# Shaping a nanobody against a MazG domain

The target is a Eubacteriales protein containing the putative catalytic core domain of MazG, an NTP pyrophosphohydrolase. The site is a mostly helical surface that mixes acidic and hydrophobic side chains.

Target sequence: MDIKAYEDFLQIVDSIAGSEMSFRYEVERERGYQIVKSAINEAKELGGFGERRIALENLLDILSEVGLFLSIEQINIADRAFGIPKNMNEEILIDYYKKNLVKN

Starting nanobody: EVQLVESGGGLVQAGGSLRLSCAASGSIANSLQLRWYRQAPGKQRELVASISRKGRARYVDSVKGRFTISRDNAENTLYLQMNSLKPEDTAVYYCWDFNIGGNYEYYWGQGTQVTVSS

Predicted structure:
């Protein structure tokens, strides 16, 4: 895992202002900020225990379920953080995001 | 009000198996993640396994291939099948839920003791 890319991704998502967050579902727009903030805090805590790979996988699962759009550049940072080779779960998560939840 | 109750812990010899259950007082259909954590005496609580709403399971390396997490949304129950148990698996095991009932909150169970004798 690329630890710098991992930390950069968490910081980038944590820095998105609520007014700049875009969600696939209108109902998630009103609560999506709370979910994203909770998910980021959980990822930081789990990564602090040394489980950064699982923390990033779990974070992307939550973000994809609530439908948070990310730019391709932001998704590529998460992709780089997993490194090569990715496991099957990581490949599915990155592929899903790139196909369904890109903000341009 | 939201309650998570673990069961199935106990004393087992190394190489043995246990199945843990976590019964939720409400629907887990909207739970975005369900997890098992464990805490050995004198250690920090650590993740064991997680399962997403879509059923994607993840395991820490120390249990991969030996433990299986699953969720039964119809019975509102989370499971952990533990095979090939080792003394280092001895801990209190906790279930954890995010977003039960769609409320964007975390919940912890009370824990169940697992003891693996050599």
């Amino acid at each position: 895992m690329d630890i710098k890319a991992y930390e950069d991704f968490l910081q980038i998502v944590d820095s998105i202002a609520g007014s700049e967050m875009s969600f696939r579902y209108e109902v998630e727009r009103e609560r999506g900020y709370q979910i994203v903030k909770s998910a980021i805090n959980e990822a930081k805590e789990l990564g602090g225990f040394g489980e950064r790979r699982i923390a990033l996988e779990n974070l992307l699962d939550i973000l994809s379920e609530v439908g948070l759009f990310l730019s391709i550049e932001q998704i590529n940072i998460a992709d780089r953080a997993f490194g090569i080779p990715k496991n099957m779960n990581e490949e599915i998560l990155i592929d899903y995001y790139k196909k369904n939840l890109v903000k341009n | 009000e939201v309650q998570l109750v673990e069961s199935g812990g106990g004393l087992v010899q190394a190489g043995g198996s246990l199945r843990l259950s976590c019964a939720a007082s409400g629907s887990i259909a909207n739970s975005l993640q369900l997890r098992w954590y464990r805490q050995a005496p004198g250690k920090q609580r650590e993740l064991v396994a997680s399962i997403s709403r879509k059923g994607r399971a993840r395991y820490v390396d120390s249990v991969k291939g030996r433990f299986t997490i699953s969720r039964d949304n119809a019975e509102n129950t989370l499971y952990l099948q533990m095979n090939s148990l080792k003394p280092e698996d001895t801990a209190v095991y906790y279930c954890w839920d995010f977003n039960i009932g769609g409320n964007y909150e975390y919940y912890w169970g009370q824990g169940t003791q697992v003891t693996v004798s050599s």

Every structure and every change in binding here is a computed prediction, with nothing measured at the bench. Residues are numbered sequentially along each chain, not by an antibody scheme. Each step alters the working design, meaning the best so far.

## 1. What do Q33N and F98M do?

Q33, in the binder's CDR1 loop, hydrogen-bonds to the backbone of target N58, while F98 in CDR3 rests against target I35, S38 and I62. The pair is predicted to be very harmful. No reliable binding pose emerges, so neither substitution can be singled out.

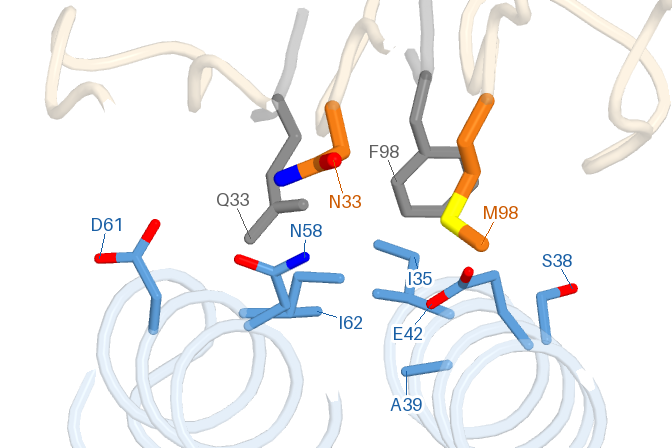
Q33N and F98M (old side chains gray, new ones orange) near target I35, S38, N58 and I62 (blue). In every panel, a dashed line is a polar contact in that particular model; the text goes by what most predictions agree on, which may be fewer bonds.

## 2. How do K54Y and Y104D fare?

K54 in CDR2 grazes target E65, and Y104 in CDR3 lies against target R31 and I35. The prediction is strongly harmful, with the nanobody's placement uncertain. Aspartate may be a poor substitute for a ring covering hydrophobic surface.

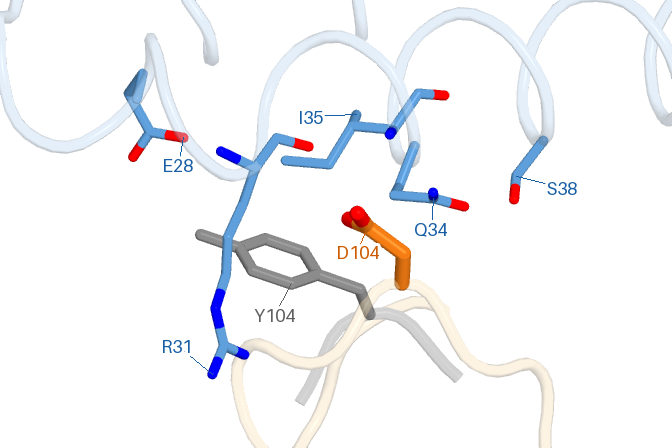
Y104D, overlaid on the earlier pose, near target R31, Q34 and I35.

## 3. What about K54R with Y106D?

Binder K54 skims target E65, while Y106 in CDR3 touches target E42 and hydrogen-bonds to the backbone of S38. These substitutions are predicted to be very harmful and yield no dependable pose. The new aspartate might repel E42.

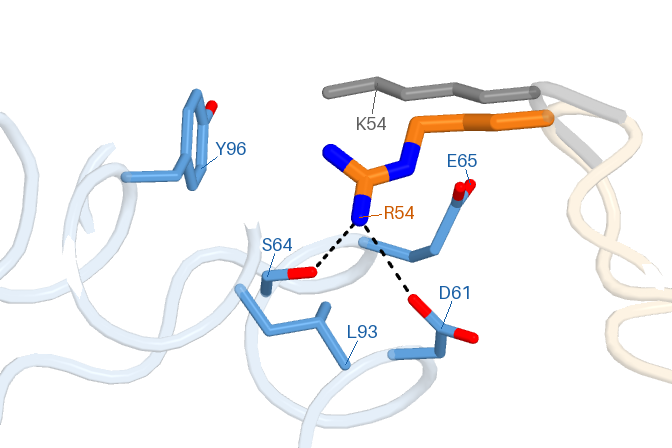
K54R near target D61, S64 and E65.

## 4. What follows from R58K and G102Q?

R58 in CDR2 forms salt bridges with target E57 and D61, and G102 in CDR3 brushes target R31. The change is predicted to be harmless but no better, so the starting design stays. Lysine keeps the D61 bridge, which may suffice, while glutamine finds no lasting partner.

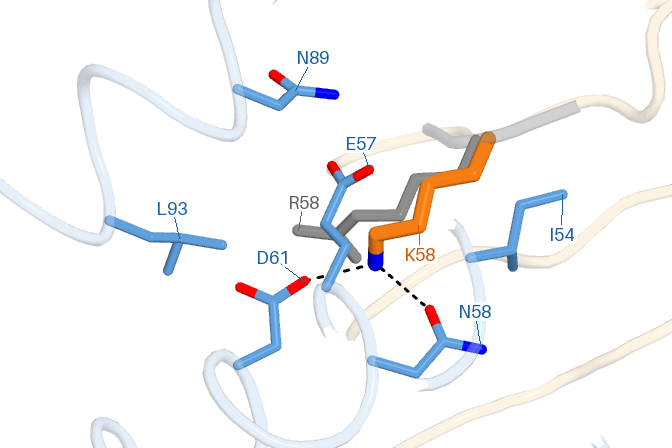
R58K among target E57, N58 and D61.

## 5. What happens with Q33N and Y106G?

Binder Q33 contacts target N58 and I62, and binder Y106 lies on target S38 and E42. Shrinking both is predicted to be helpful, and this becomes the working design.

N33 still touches target N58, while G106 makes no steady contact. Binder K54 gains a salt bridge to target E65, and binder F98 trades target I35 for A39 and E42. Removing the tyrosine may let the loops settle differently, although the two substitutions are not separated here.

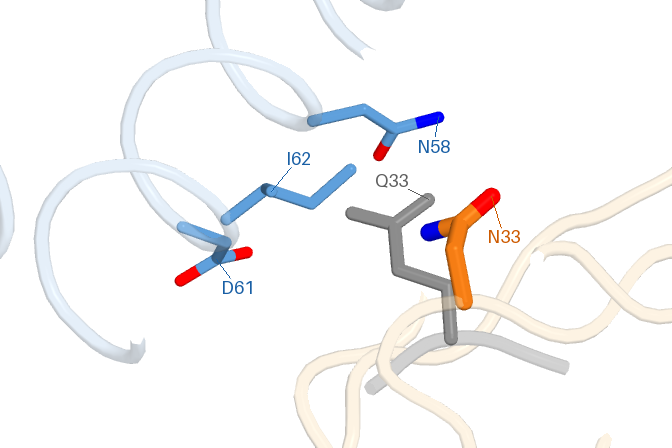
Q33N beside target N58, D61 and I62.

## 6. How do R58Y and Y59R play out?

In CDR2, R58 bridges to target E57 and D61, and Y59 lightly touches target I54. The result is predicted to be very harmful. Y58 only skims the target and R59 has no stable contact, so perhaps the bulky ring fits poorly.

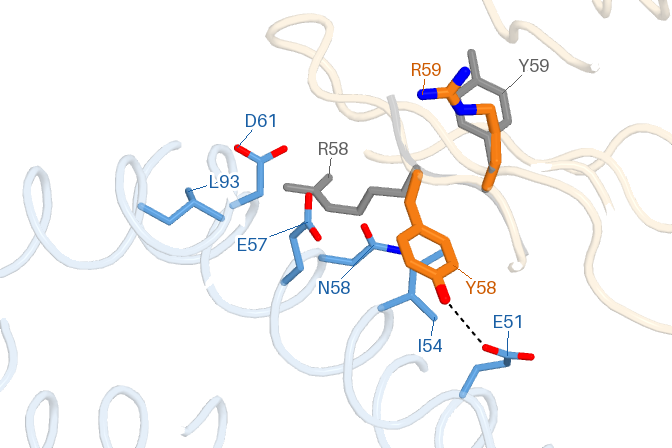
R58Y and Y59R near target I54, E57 and D61.

## 7. What comes of R56T and W96Y?

R56 in CDR2 pairs with target D61, and W96 in CDR3 leans on target E42. Replacing them is predicted to be highly harmful. Y96 adds a hydrogen bond to E42, but this may not repay the salt bridge that neutral threonine gives up.

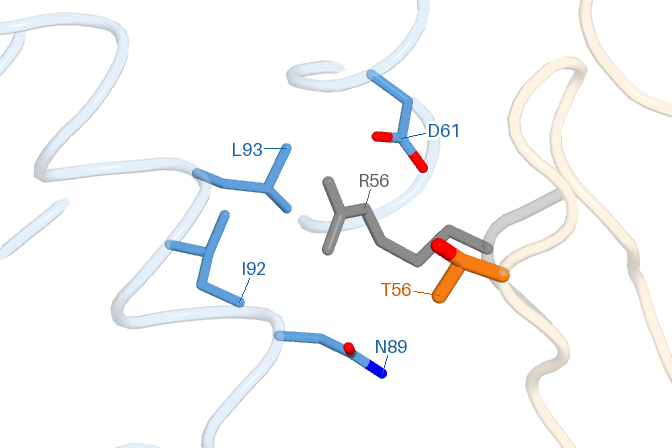
R56T near target D61 and N89.

## 8. What do L32F and S52T change?

L32 in CDR1 sits against target I62 and E65, and S52 in CDR2 against target D61. The larger side chains are predicted to be very harmful. F32 also reaches target I35 and V66, but binder K54 loses its salt bridge, suggesting that extra bulk shifts the fit.

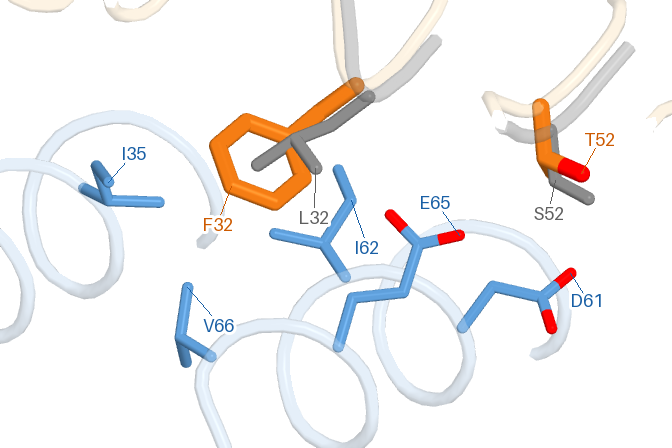
L32F and S52T with target I35, D61, I62 and E65.

## 9. What about N33F and N99F?

Binder N33 touches target N58, whereas N99 in CDR3 has no regular partner. Two phenylalanines are predicted to be severely harmful. The complex has no convincing arrangement, possibly because position 33 lacks room for a ring.

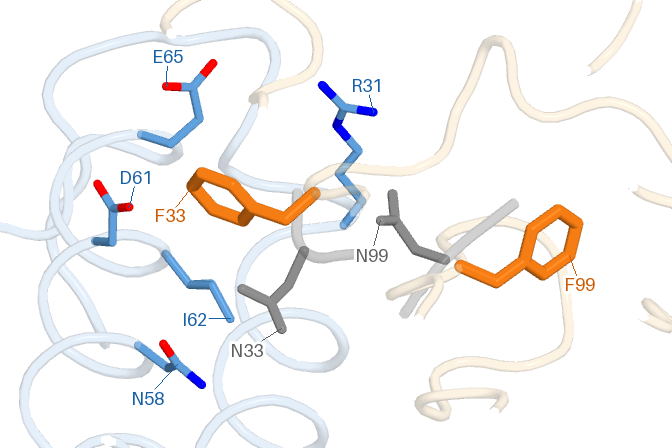
N33F and N99F near target R31, N58 and I62.

## 10. How do R53E and F98M fare?

R53 in CDR2 forms a salt bridge with target E65, and binder F98 covers target S38, A39, E42 and I62. This pair is predicted to be very harmful. E53 puts a negative charge beside E65, a likely repulsion, and M98 loses contact with E42.

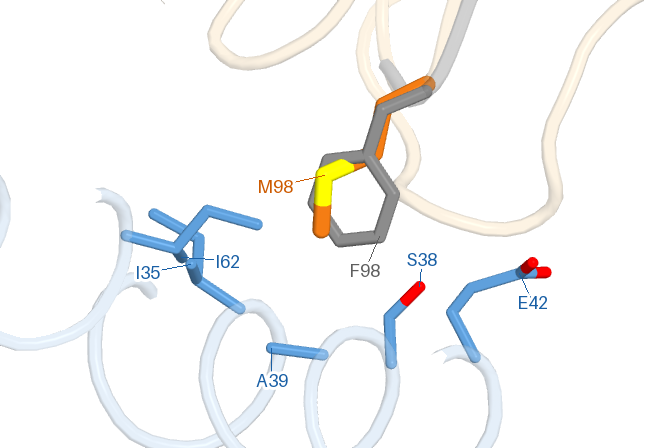
F98M among target S38, A39, E42 and I62.

## 11. What happens with L32M and R35M?

In CDR1, L32 touches target I62 and E65, and R35 pairs with target E42. The methionines are predicted to be harmful, though less so than the previous pair. M32 adds target I35 and M35 still touches E42, but binder positions 35 and 54 both lose salt bridges, which may account for the decline.

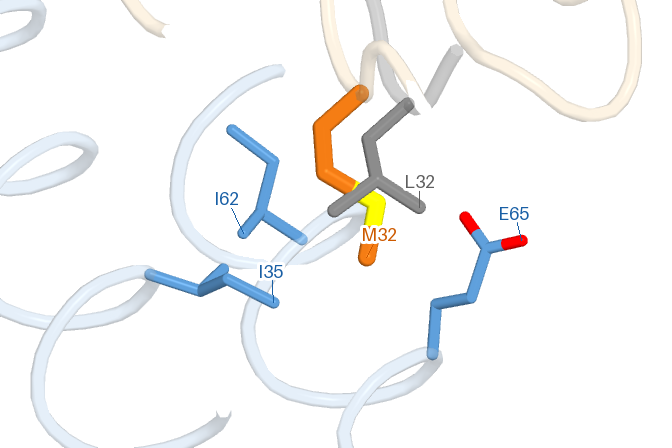
L32M beside target I35, I62 and E65.

## 12. What do S52K and Y104V do?

Binder S52 meets target D61, while binder Y104 spans target R31, Q34 and I35 and hydrogen-bonds to R31 and S38. The predicted effect is very harmful, leaving no trustworthy pose. Lysine may crowd its position, and valine may cover too little surface.

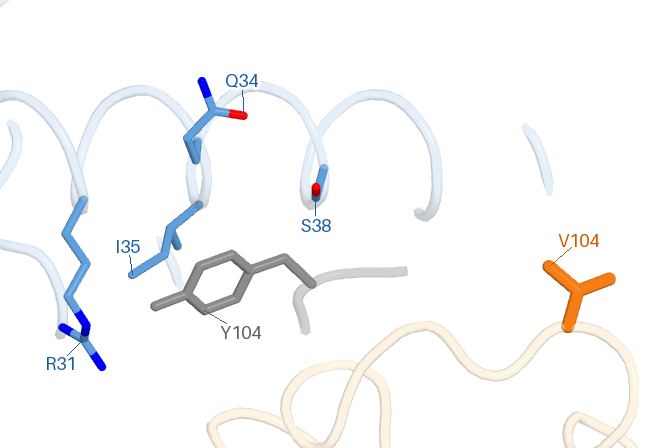
Y104V, overlaid on the earlier pose, near target R31, Q34, I35 and S38.

## 13. What about R58Y with E105R?

Binder R58 engages target I54, E57, N58 and D61, while E105 in CDR3 has no steady contact. Together the substitutions are predicted to be strongly harmful. Y58 hydrogen-bonds to D61 and reaches target N89 but leaves I54, again hinting at an awkward ring.

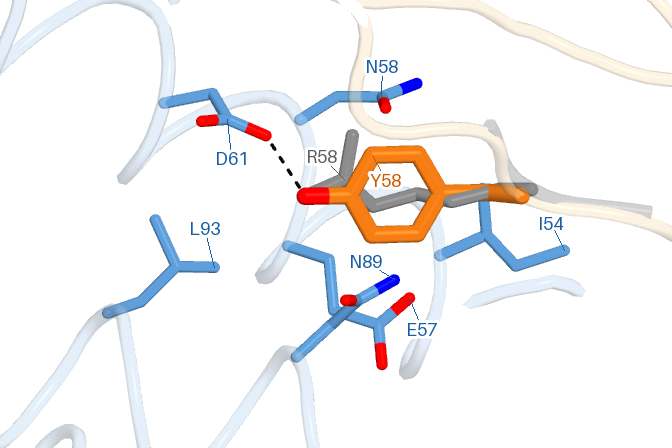
R58Y near target I54, E57, D61 and N89.

## 14. What follows from N33Q and R53L?

Binder N33 rests on target N58, and binder R53 bridges to target E65. The pair is predicted to be helpful, and both substitutions join Y106G in the working design.

The restored glutamine hydrogen-bonds to N58, plausibly thanks to its longer reach. Leucine lies against E65, and a glutamate's carbon stem can accommodate such a nonpolar neighbor. Either change could supply the gain.

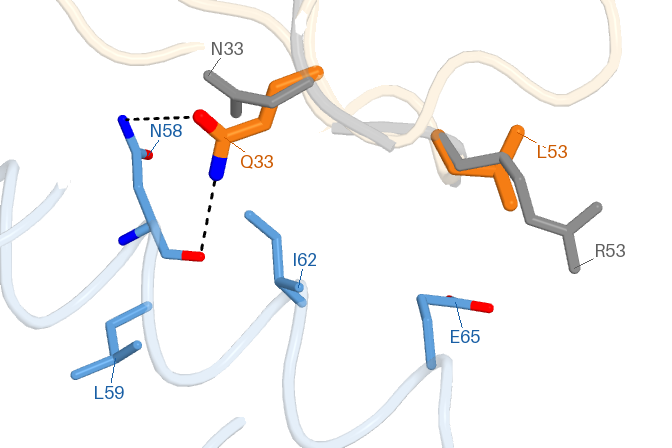
N33Q and R53L near target N58, I62 and E65.

## 15. How do Q33N and F98Y play out?

Binder Q33 hydrogen-bonds to target N58, and binder F98 nestles among target I35, S38, A39, E42 and I62. Changing both is predicted to be very harmful, and the pose becomes uncertain. Tyrosine's hydroxyl may not suit this partly nonpolar patch, and asparagine may fall short of the hydrogen bond.

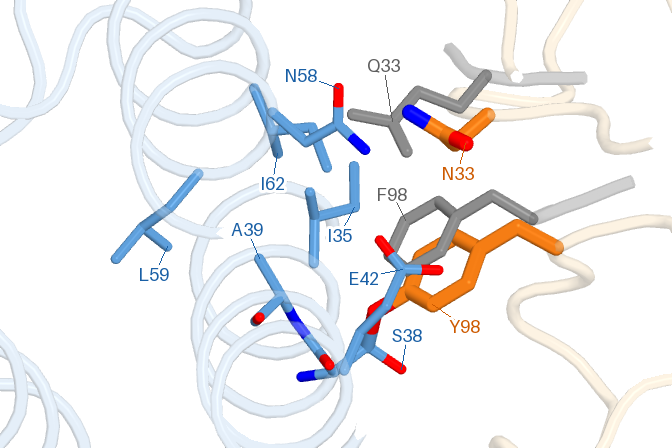
Q33N and F98Y with target I35, A39, N58 and I62.

## 16. What comes of R58P and Y59L?

Binder R58 holds salt bridges to target E57 and D61, and binder Y59 grazes target I54. This change is predicted to be harmless, roughly a tie, and is not carried forward. P58 loses both bridges but stays against I54 and E57, L59 remains peripheral, and binder S52 gains a hydrogen bond to D61. Fit may matter more than charge at binder position 58.

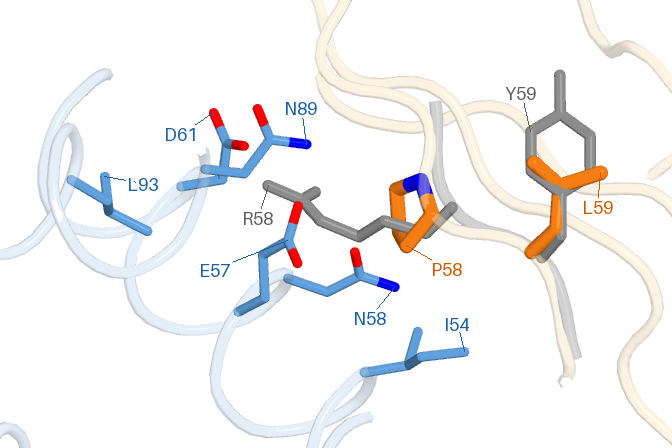
R58P and Y59L near target I54, E57 and D61.

## 17. What do S52Y and W96K change?

Binder S52 and W96 touch target D61 and E42, respectively. Their replacement is predicted to be highly harmful. With no credible pose, crowding by tyrosine and the loss of tryptophan's broad face are only possible explanations.

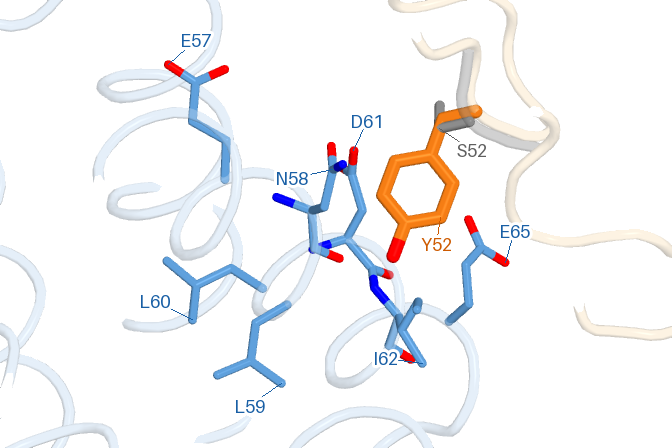
S52Y, overlaid on the earlier pose, near target N58, D61 and E65.

## 18. How do L53K and R58H fare?

Binder L53 lies on target E65, and binder R58 pairs with target E57 and D61. The outcome is predicted to be very harmful. K53 touches E65 without a salt bridge, and neighboring K54 loses its own. H58 hydrogen-bonds to E57 but leaves target I54, perhaps another ill-fitting aromatic ring.

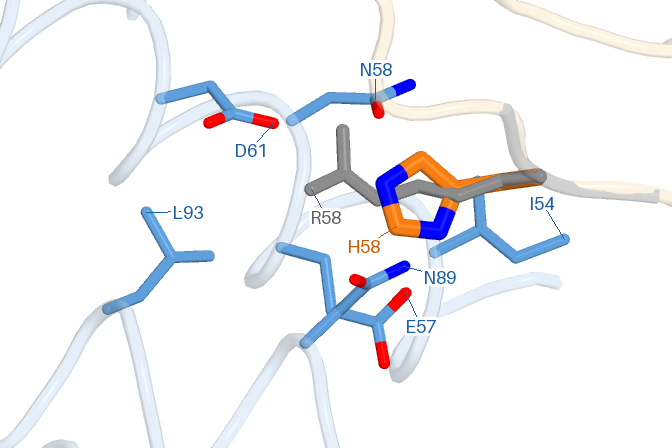
R58H near target I54, E57, D61 and N89.

## 19. What happens with S50L and S52T?

In CDR2, S50 hydrogen-bonds to target N58 and S52 touches target D61. Enlarging them is predicted to be very harmful. Both remain in contact, but binder positions 50 and 58 lose their hydrogen bonds to N58, suggesting that this spot suits small polar residues.

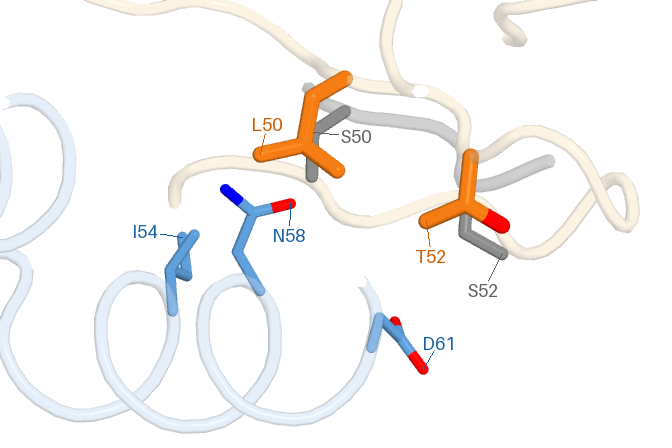
S50L and S52T beside target I54, N58 and D61.

## What this target wants from a binder

The best design comes from step 14. It differs from the start only by R53L and Y106G, and its predicted interface is far better.

Final nanobody: EVQLVESGGGLVQAGGSLRLSCAASGSIANSLQLRWYRQAPGKQRELVASISLKGRARYVDSVKGRFTISRDNAENTLYLQMNSLKPEDTAVYYCWDFNIGGNYEGYWGQGTQVTVSS

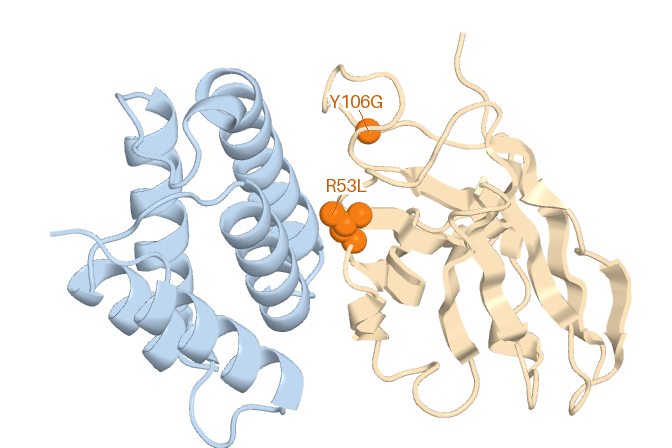
The final complex, with the target pale blue, the binder pale orange and the changes from the start as orange spheres.

The predictions favor positive binder residues facing the target's acids: R35 at E42, K54 at E65 and R56 at D61. Around target N58 and D61, they favor hydrogen bonds from binder Q33 and S50, with a small serine at 52. Binder L32, W96, F98 and Y104 supply hydrophobic and aromatic packing, and leucine at 53 does well together with glycine at 106.

The predictions argue against acidic residues at binder positions 53, 104 and 106, extra bulk at 50 and 52, and aromatic rings at 58, where lysine and proline are tolerated. Because every step changes two residues, these single-position preferences remain inferences.